# Editing a helical minibinder against a blue copper domain protein

The starting design is a 64-residue minibinder that lays two helices against a blue (type 1) copper domain-containing protein from an Eisenbacteria bacterium. All structures and binding outcomes described here are computed predictions, and none comes from an assay.

Target sequence: MQMGRGRFSILSAVALCLTVLSCSTKSNPVAGTTPDVIISIKANSSQLGSRAYWPSPDTVLVGTKVAWKNNDSMAHTSTQRTGAFTWDTGPISPGTRSVVVTMTAPGNYDYICTAMMHTMKGVLVVK

Starting design: DDEEEERRRTLRILSRIFDRMKRIMMRLMRRVKERGDKEAARALKELNDIFIDVVDLYFAVEDQ

A model of the two together, with the target as the first chain:
């Protein structure tokens, strides 16, 4: 286990958690993970359609860690709902970076912002 | 009429749907902000879910 010494302390805590609740309640992507690629959400982008995210299209390899930086004054998302691999960053506050999404499956992914009444599209090609 | 003309016609129809939905959503949003109207807030959430589906459809057609 990669998590030997420091994680041995965690293993002790995990053992206690397993007696009550499993650490398997872990959920979403780990905060603080370093992205390989950062895609910009442009300023004033809510109605820019396919010009809202940059670069778009963008091509990455399977395993690439992607995040979105919101350069706008409105909150936005990056949300893939329709592909074999889906993701949702949730709301990305103005001036902040999203959680990291790891691209685990090859495909051509159209993604959108799900903020109210926004018409924004990005394209991520995973090979 | 070719496939490109059909695609453009479809996008125009979807754009009109966007305009209609936005007008309704703006009216509901005003009622929520001005009156705390809980029924309007619930309707707005449901309508926004539909709007998001239409956005996905629009871009799927645009990419044809």
């Amino acid at each position: 286990m990669q998590m030997g010494r420091g994680r041995f302390s965690i293993l002790s805590a995990v053992a206690l958690c397993l007696t009550v609740l499993s650490c398997s309640t872990k959920s979403n992507p780990v905060a603080g993970t370093t992205p390989d690629v950062i895609i910009s959400i442009k300023a004033n982008s809510s109605q820019l359609g396919s010009r809202a995210y940059w670069p778009s299209p963008d091509t990455v390899l399977v395993g690439t860690k992607v995040a979105w930086k919101n350069n706008d004054s409105m909150a936005h998302t990056s949300t893939q709902r329709t592909g074999a691999f889906t993701w949702d960053t949730g709301p990305i506050s103005p001036g902040t970076r999203s959680v990291v999404v790891t691209m685990t499956a090859p495909g051509n992914y159209d993604y959108i912002c799900t903020a109210m009444m926004h018409t924004m599209k990005g394209v991520l090609v995973v090979k | 009429d070719d496939e490109e003309e059909e695609r453009r016609r479809t996008l125009r129809i979807l754009s009109r749907i966007f305009d209609r939905m936005k007008r309704i959503m703006m009216r509901l949003m005003r009622r929520v902000k001005e009156r705390g109207d809980k029924e309007a807030a619930r309707a707005l959430k449901e309508l926004n879910d539909i709007f998001i589906d239409v956005v996905d459809l629009y871009f799927a057609v645009e990419d044809q």

The binder's first helix rests Lys22, Met25, Met26 and Met29 against a target loop carrying Met116 and Met117. Its second helix runs from that loop, past the target's Arg81, to the strand residues Ile112 and Lys121. Each design is made from and compared with the best so far, called the reference, which is initially the starting design. Edits always refer to the binder.

## 1. N48I and F59Y

In the second helix, Asn48 lies against the target's Met116, and Phe59 against its Gly49, Ile112, Thr119, Met120 and Lys121. The interaction made by the N48I, F59Y variant is predicted to lose much of the reference's strength. No reliable pose emerges. The loss of an amide or the addition of a ring hydroxyl could be responsible, and neither edit is kept.

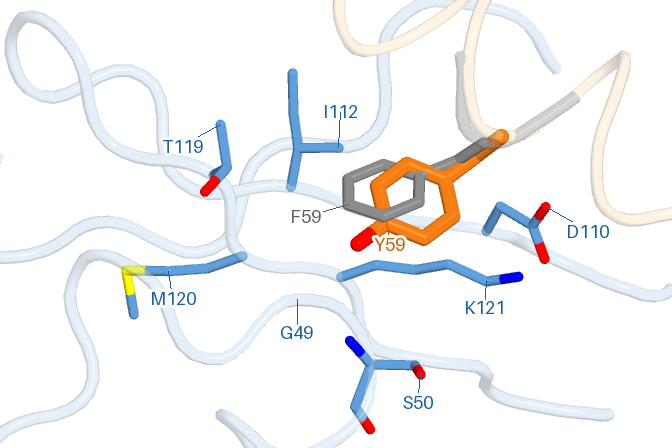
F59Y, overlaid on the earlier pose near target Ile112, Met120 and Lys121, with the old side chain gray, the new one orange and target residues blue. In every panel, a dashed line is a polar contact in that particular model; the text follows the consensus of the predictions, so the two can differ.

## 2. M26R

Met26, in the first helix, touches the target's Met117. In comparison to the reference, the binder carrying M26R shows a predicted gain in affinity, and it becomes the reference. Arg26 makes no persistent contact in this model, so the contacts do not explain the gain. A charged side chain may simply suit a partly exposed position.

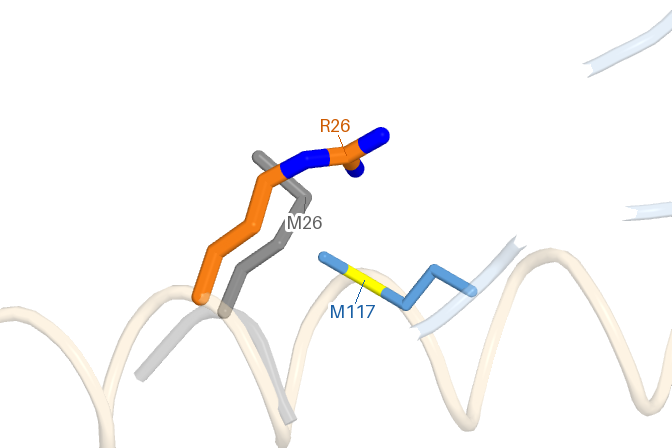
M26R beside target Met117.

## 3. M25F and F59N

Met25, in the first helix, lies on the target's Met116 and Met117, while Phe59 covers its Gly49, Ile112, Met120 and Lys121. Introduced into the reference, M25F and F59N produce a large predicted loss in binding and are discarded.

Phe25 keeps both methionine contacts, but Asn59 reaches only Lys121. Elsewhere, the binder's Lys22 leaves Met117, its Asn48 gains a hydrogen bond to the target's Thr114 backbone, and its Glu62 pairs with Lys121. Lost nonpolar coverage at position 59 is a plausible cause, although the edits are not separated.

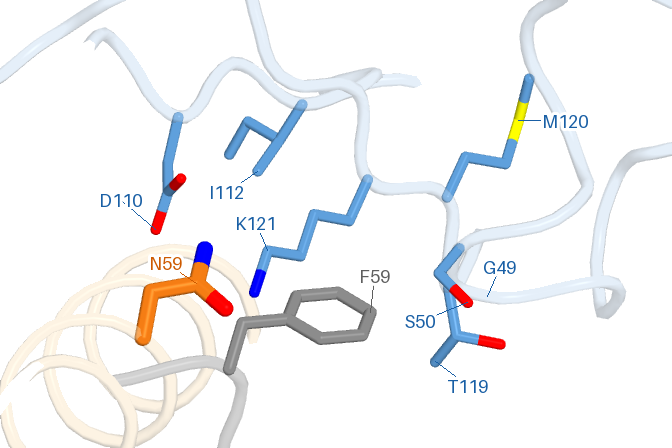
F59N among target Gly49, Ile112, Met120 and Lys121.

## 4. N48L

Asn48, which sits against the target's Met116, is now changed alone. What N48L does is sharply reduce predicted binding, and the reference stands. The variant has no dependable pose. Leucine is close to asparagine in size but cannot make the backbone hydrogen bond seen in design 3, which suggests that this position needs a polar group. Isoleucine in design 1 has the same limitation.

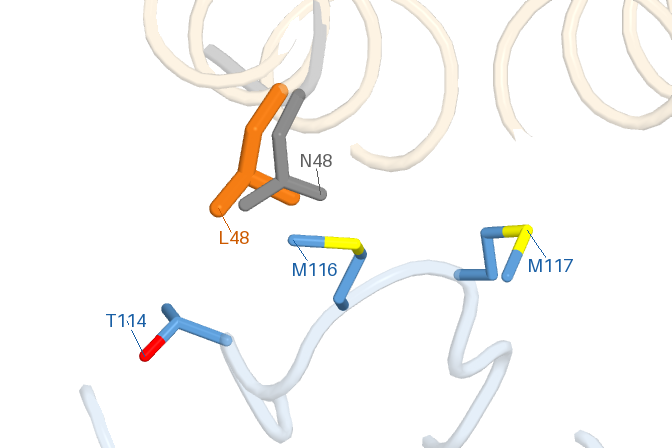
N48L, overlaid on the earlier pose beside target Thr114, Met116 and Met117.

## 5. K45I and D56I

In the second helix, Lys45 has no lasting target contact, and Asp56 forms a salt bridge with the target's Arg81. The modelled interaction of the K45I, D56I variant gains strength over the reference, and both edits are carried forward.

Ile45 also stays clear of the target, while Ile56 settles against its Arg81 and Thr82. The binder's Asn48 gains the bond to the Thr114 backbone, and its Val55 leaves the target's Ile112. Exposed salt bridges compete with water, so nonpolar contact with the arginine's carbon chain and the threonine may be worth more.

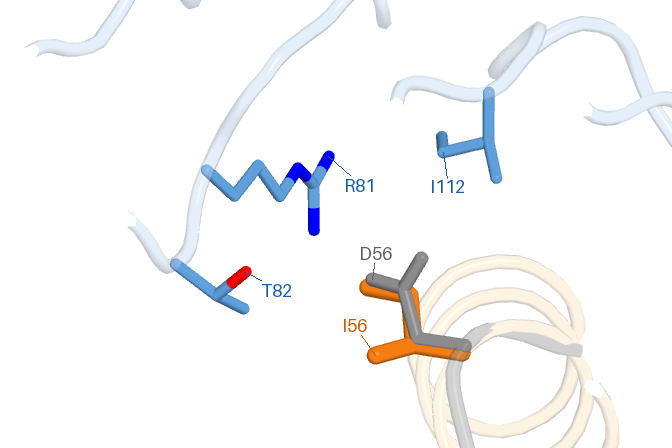
D56I near target Arg81, Thr82 and Ile112, with the old binder overlaid on the new pose.

## 6. F51H and D63W

Phe51, midway along the second helix, contacts the target's Met117 and Thr119. Asp63, at the helix end, pairs with the target's Lys121 but lies near its like-charged Asp110. The binder carrying F51H and D63W shows a large loss of predicted affinity and is not kept.

His51 retains only Met117, and Trp63 just grazes Lys121. The binder's Ile52 leaves Arg81 as its Ile56 reaches Ile112. A more polar ring at 51, the missing salt bridge, or both may account for the loss.

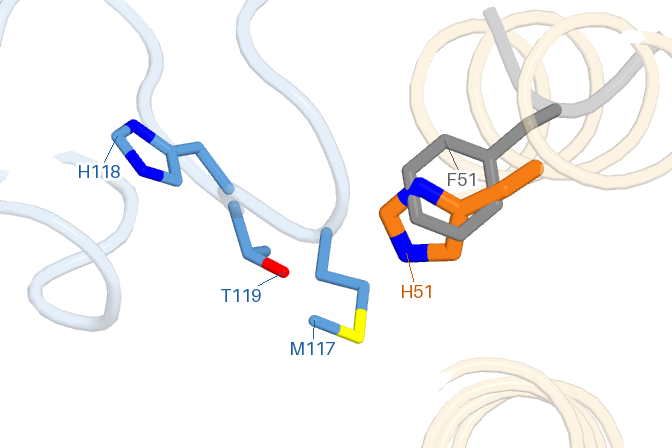
F51H beside target Met117, His118 and Thr119.

## 7. L44D and I45V

Early in the second helix, Leu44 rests on the target's Met116, while Ile45 makes no regular contact. Introduced into the reference, L44D and I45V produce a predicted loss in binding and are dropped. Asp44 still meets Met116, and Val45 brushes it. A carboxylate is probably a poorer partner than leucine for methionine, though the valine may contribute.

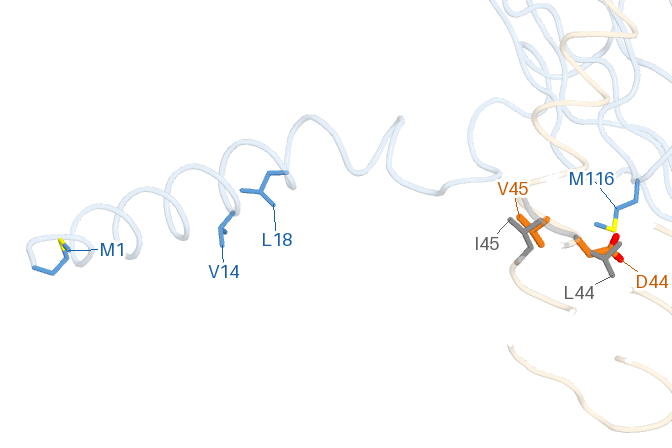
L44D and I45V with target Met1, Val14, Leu18 and Met116.

## 8. I45K

This edit returns Ile45, which has no stable target contact, to the original lysine. I45K leaves predicted binding about as it was, and the reference keeps isoleucine. Lys45 likewise stays off the target. Since reversal costs nothing evident, the gain in design 5 can reasonably be assigned to D56I.

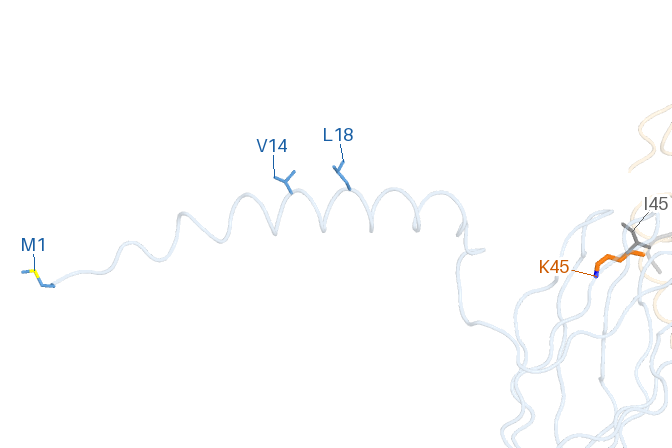
I45K with target Met1, Val14 and Leu18.

## 9. M25Y and K33T

In the first helix, Met25 touches the target's Met116 and Met117, and Lys33 has no consistent contact. The M25Y, K33T variant is predicted to keep roughly the strength of the reference, which it does not replace.

Tyr25 holds both methionines, and Thr33 remains free. The binder's Lys22 and Met29 lose Met117 and its Leu44 loses Met116, while its Ile56 gains Ile112. The ring appears to be accommodated at the expense of neighboring contacts.

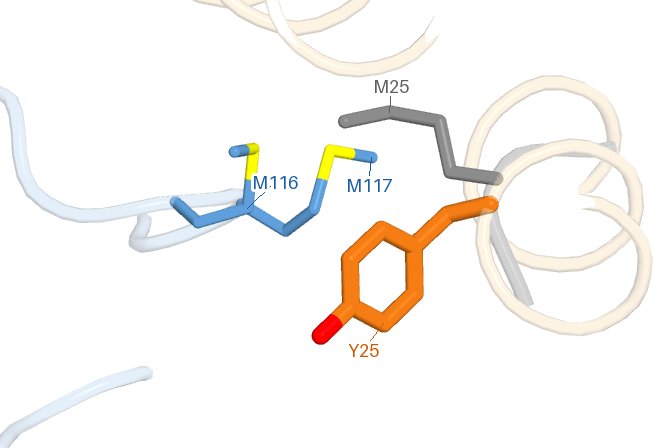
M25Y against target Met116 and Met117.

## 10. I56S and E62S

Ile56 lies against the target's Arg81 and Thr82, whereas Glu62, near the end of the same helix, has no fixed partner. The binder carrying I56S and E62S shows a large predicted drop in affinity, so the reference is retained. Ser56 only skims the target's Ile112, and Ser62 makes no lasting contact. This fits a need for nonpolar bulk at 56, although either serine could also weaken the helix.

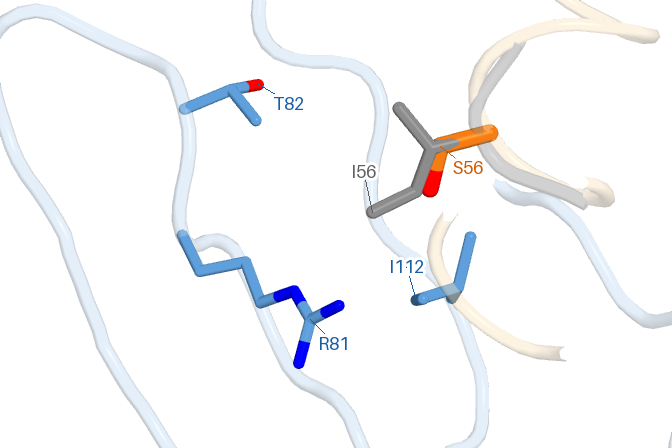
I56S near target Arg81, Thr82 and Ile112.

## 11. M29D

Met29, in the first helix, contacts the target's Met117. Introduced into the reference, M29D produces essentially no net change in computed binding and is not adopted. Asp29 makes only a glancing contact with the target's Met116. The position is probably peripheral enough for a charge to stay in water.

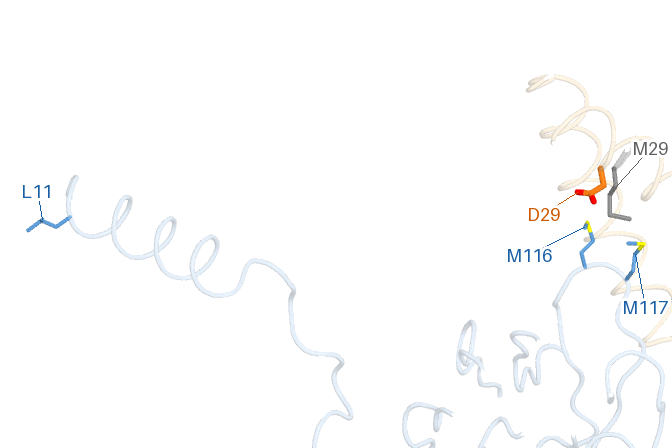
M29D with target Leu11, Met116 and Met117.

## 12. D49N and F59K

In the reference, the binder's Asp49 forms a salt bridge with the target's Arg81, and Phe59 touches the target's Gly49, Met120 and Lys121. Together, D49N and F59K greatly reduce predicted binding, and both are rejected. No trustworthy pose is found. One edit removes the charge facing Arg81 and the other replaces a ring with a positive charge near Lys121, so either could be costly.

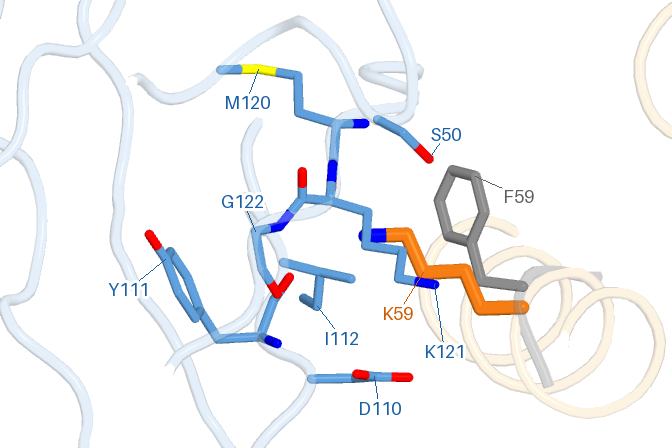
F59K, overlaid on the earlier pose near target Asp110, Ile112, Met120 and Lys121.

## 13. F18K and D49E

Phe18, in the first helix, has no sustained target contact, and Asp49 pairs with the target's Arg81. The predicted interaction of the F18K, D49E variant gains strength, making it the new reference.

Glu49 preserves the salt bridge, and Lys18 lightly touches the target's Thr119, which now contacts the binder's Phe59 instead of Phe51. Glutamate offers longer reach and favors helices more than aspartate does, while lysine replaces a ring unused at the interface. Either may help.

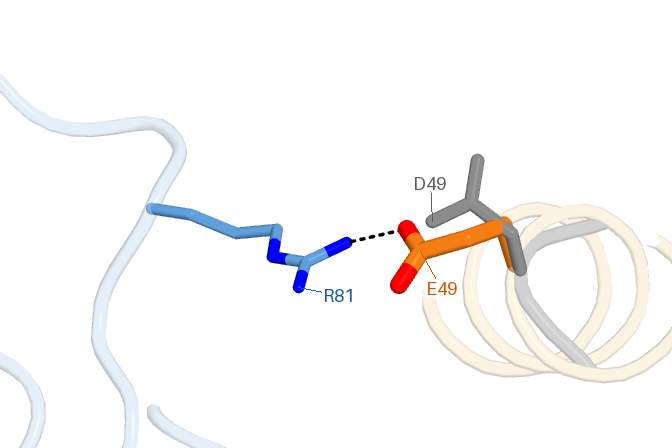
D49E beside target Arg81.

## 14. M25F and F51I

Met25 contacts the target's Met116 and Met117, and Phe51 meets Met117 from the other helix. The binder carrying M25F and F51I shows a steep loss of predicted affinity and is set aside.

Phe25 keeps only Met116, and Ile51 loses steady contact. The binder's Met29 and Leu44 leave the methionines, and its Asn48 loses the Thr114 bond. In exchange, its Lys22 bonds to the Met117 backbone and its Ile56 reaches Ile112. Since tyrosine was tolerated at 25, the shorter side chain at 51 is the likelier cause, but M25F is never tested alone.

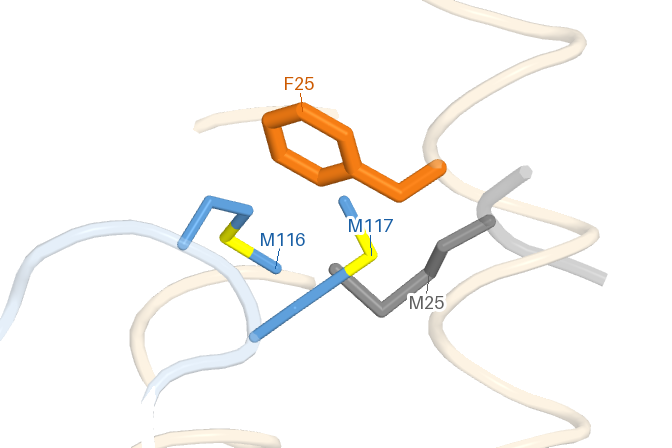
M25F against target Met116 and Met117.

## 15. R26M and F51Q

In the current reference, Arg26 and Phe51 both lie against the target's Met117. Introducing R26M and F51Q produces a large predicted loss in binding, and the reference is unchanged.

Both new residues touch Met117, and Gln51 bonds to its backbone. The binder's Ile56 gains Ile112, but its Lys22 and Asn48 lose hydrogen bonds to the target's Gln47 and Met117 backbone, respectively. Reversing design 2 probably costs something, and glutamine's new bond may not compensate for the missing ring.

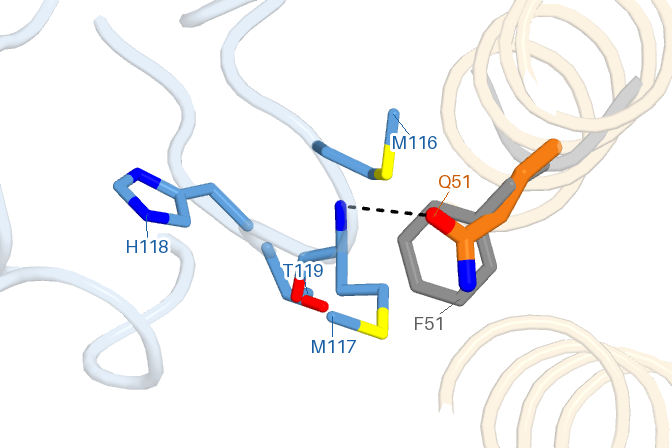
F51Q beside target Met116, Met117, His118 and Thr119.

## 16. K22M and I52Y

Lys22, in the first helix, hydrogen-bonds to the target's Gln47 and touches its Met117. Ile52, in the second, rests on the target's Arg81 and Thr114. Together, K22M and I52Y cut predicted binding sharply and are not retained.

Met22 keeps Met117 but cannot replace the bond to Gln47. Tyr52 extends its contacts to the target's Ile112, which gains the binder's Ile56 and loses its Phe59. The lost bond or crowding by tyrosine may explain the result.

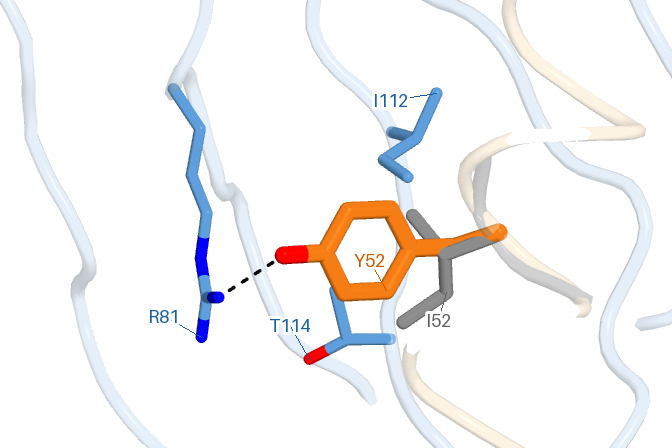
I52Y near target Arg81, Ile112 and Thr114, with the old binder overlaid on the new pose.

## The final design and what the target favors

The best design is design 13, carrying F18K, M26R, K45I, D49E and D56I. It is predicted to bind far better than the starting design, and its interface is modelled with confidence.

Final design: DDEEEERRRTLRILSRIKDRMKRIMRRLMRRVKERGDKEAARALIELNEIFIDVVILYFAVEDQ

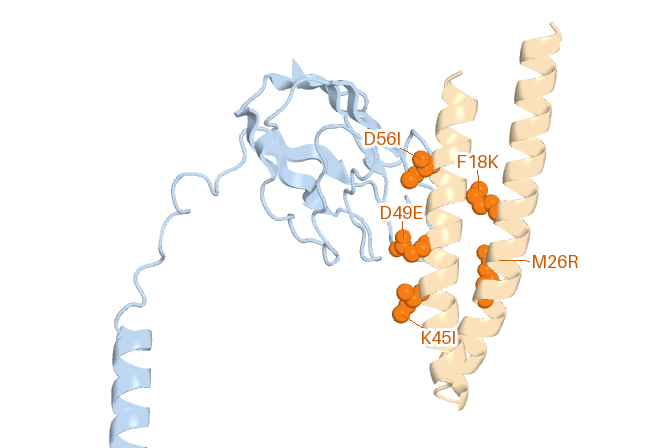
The final complex, with the target pale blue, the binder pale orange and side chains that differ from the start as orange spheres.

The predictions favor nonpolar side chains around the target's methionine loop, with Met25 and Leu44 on Met116 and Phe51 on Met117. Among them, the binder needs a polar residue at 48, where asparagine bonds to the backbone of the target's Thr114 and Met117. Leucine or isoleucine is best avoided there.

At the target's Arg81, the favored arrangement is Glu49 for the salt bridge, with Ile52 and Ile56 providing nonpolar contact to the region around Thr114 and Thr82. Further along, the binder's Phe59 covers the target's Gly49, Ile112, Thr119, Met120 and Lys121. Every replacement of Phe51 or Phe59 accompanies a large predicted loss, though always alongside another edit.

At the margins, the predictions prefer arginine to methionine at binder position 26, and positions 29, 33 and 45 appear permissive. On weaker evidence from paired edits, they favor keeping the binder's Lys22 for Gln47 and its Asp63 for Lys121, and avoiding aspartate at 44, tyrosine at 52 and serine at 56.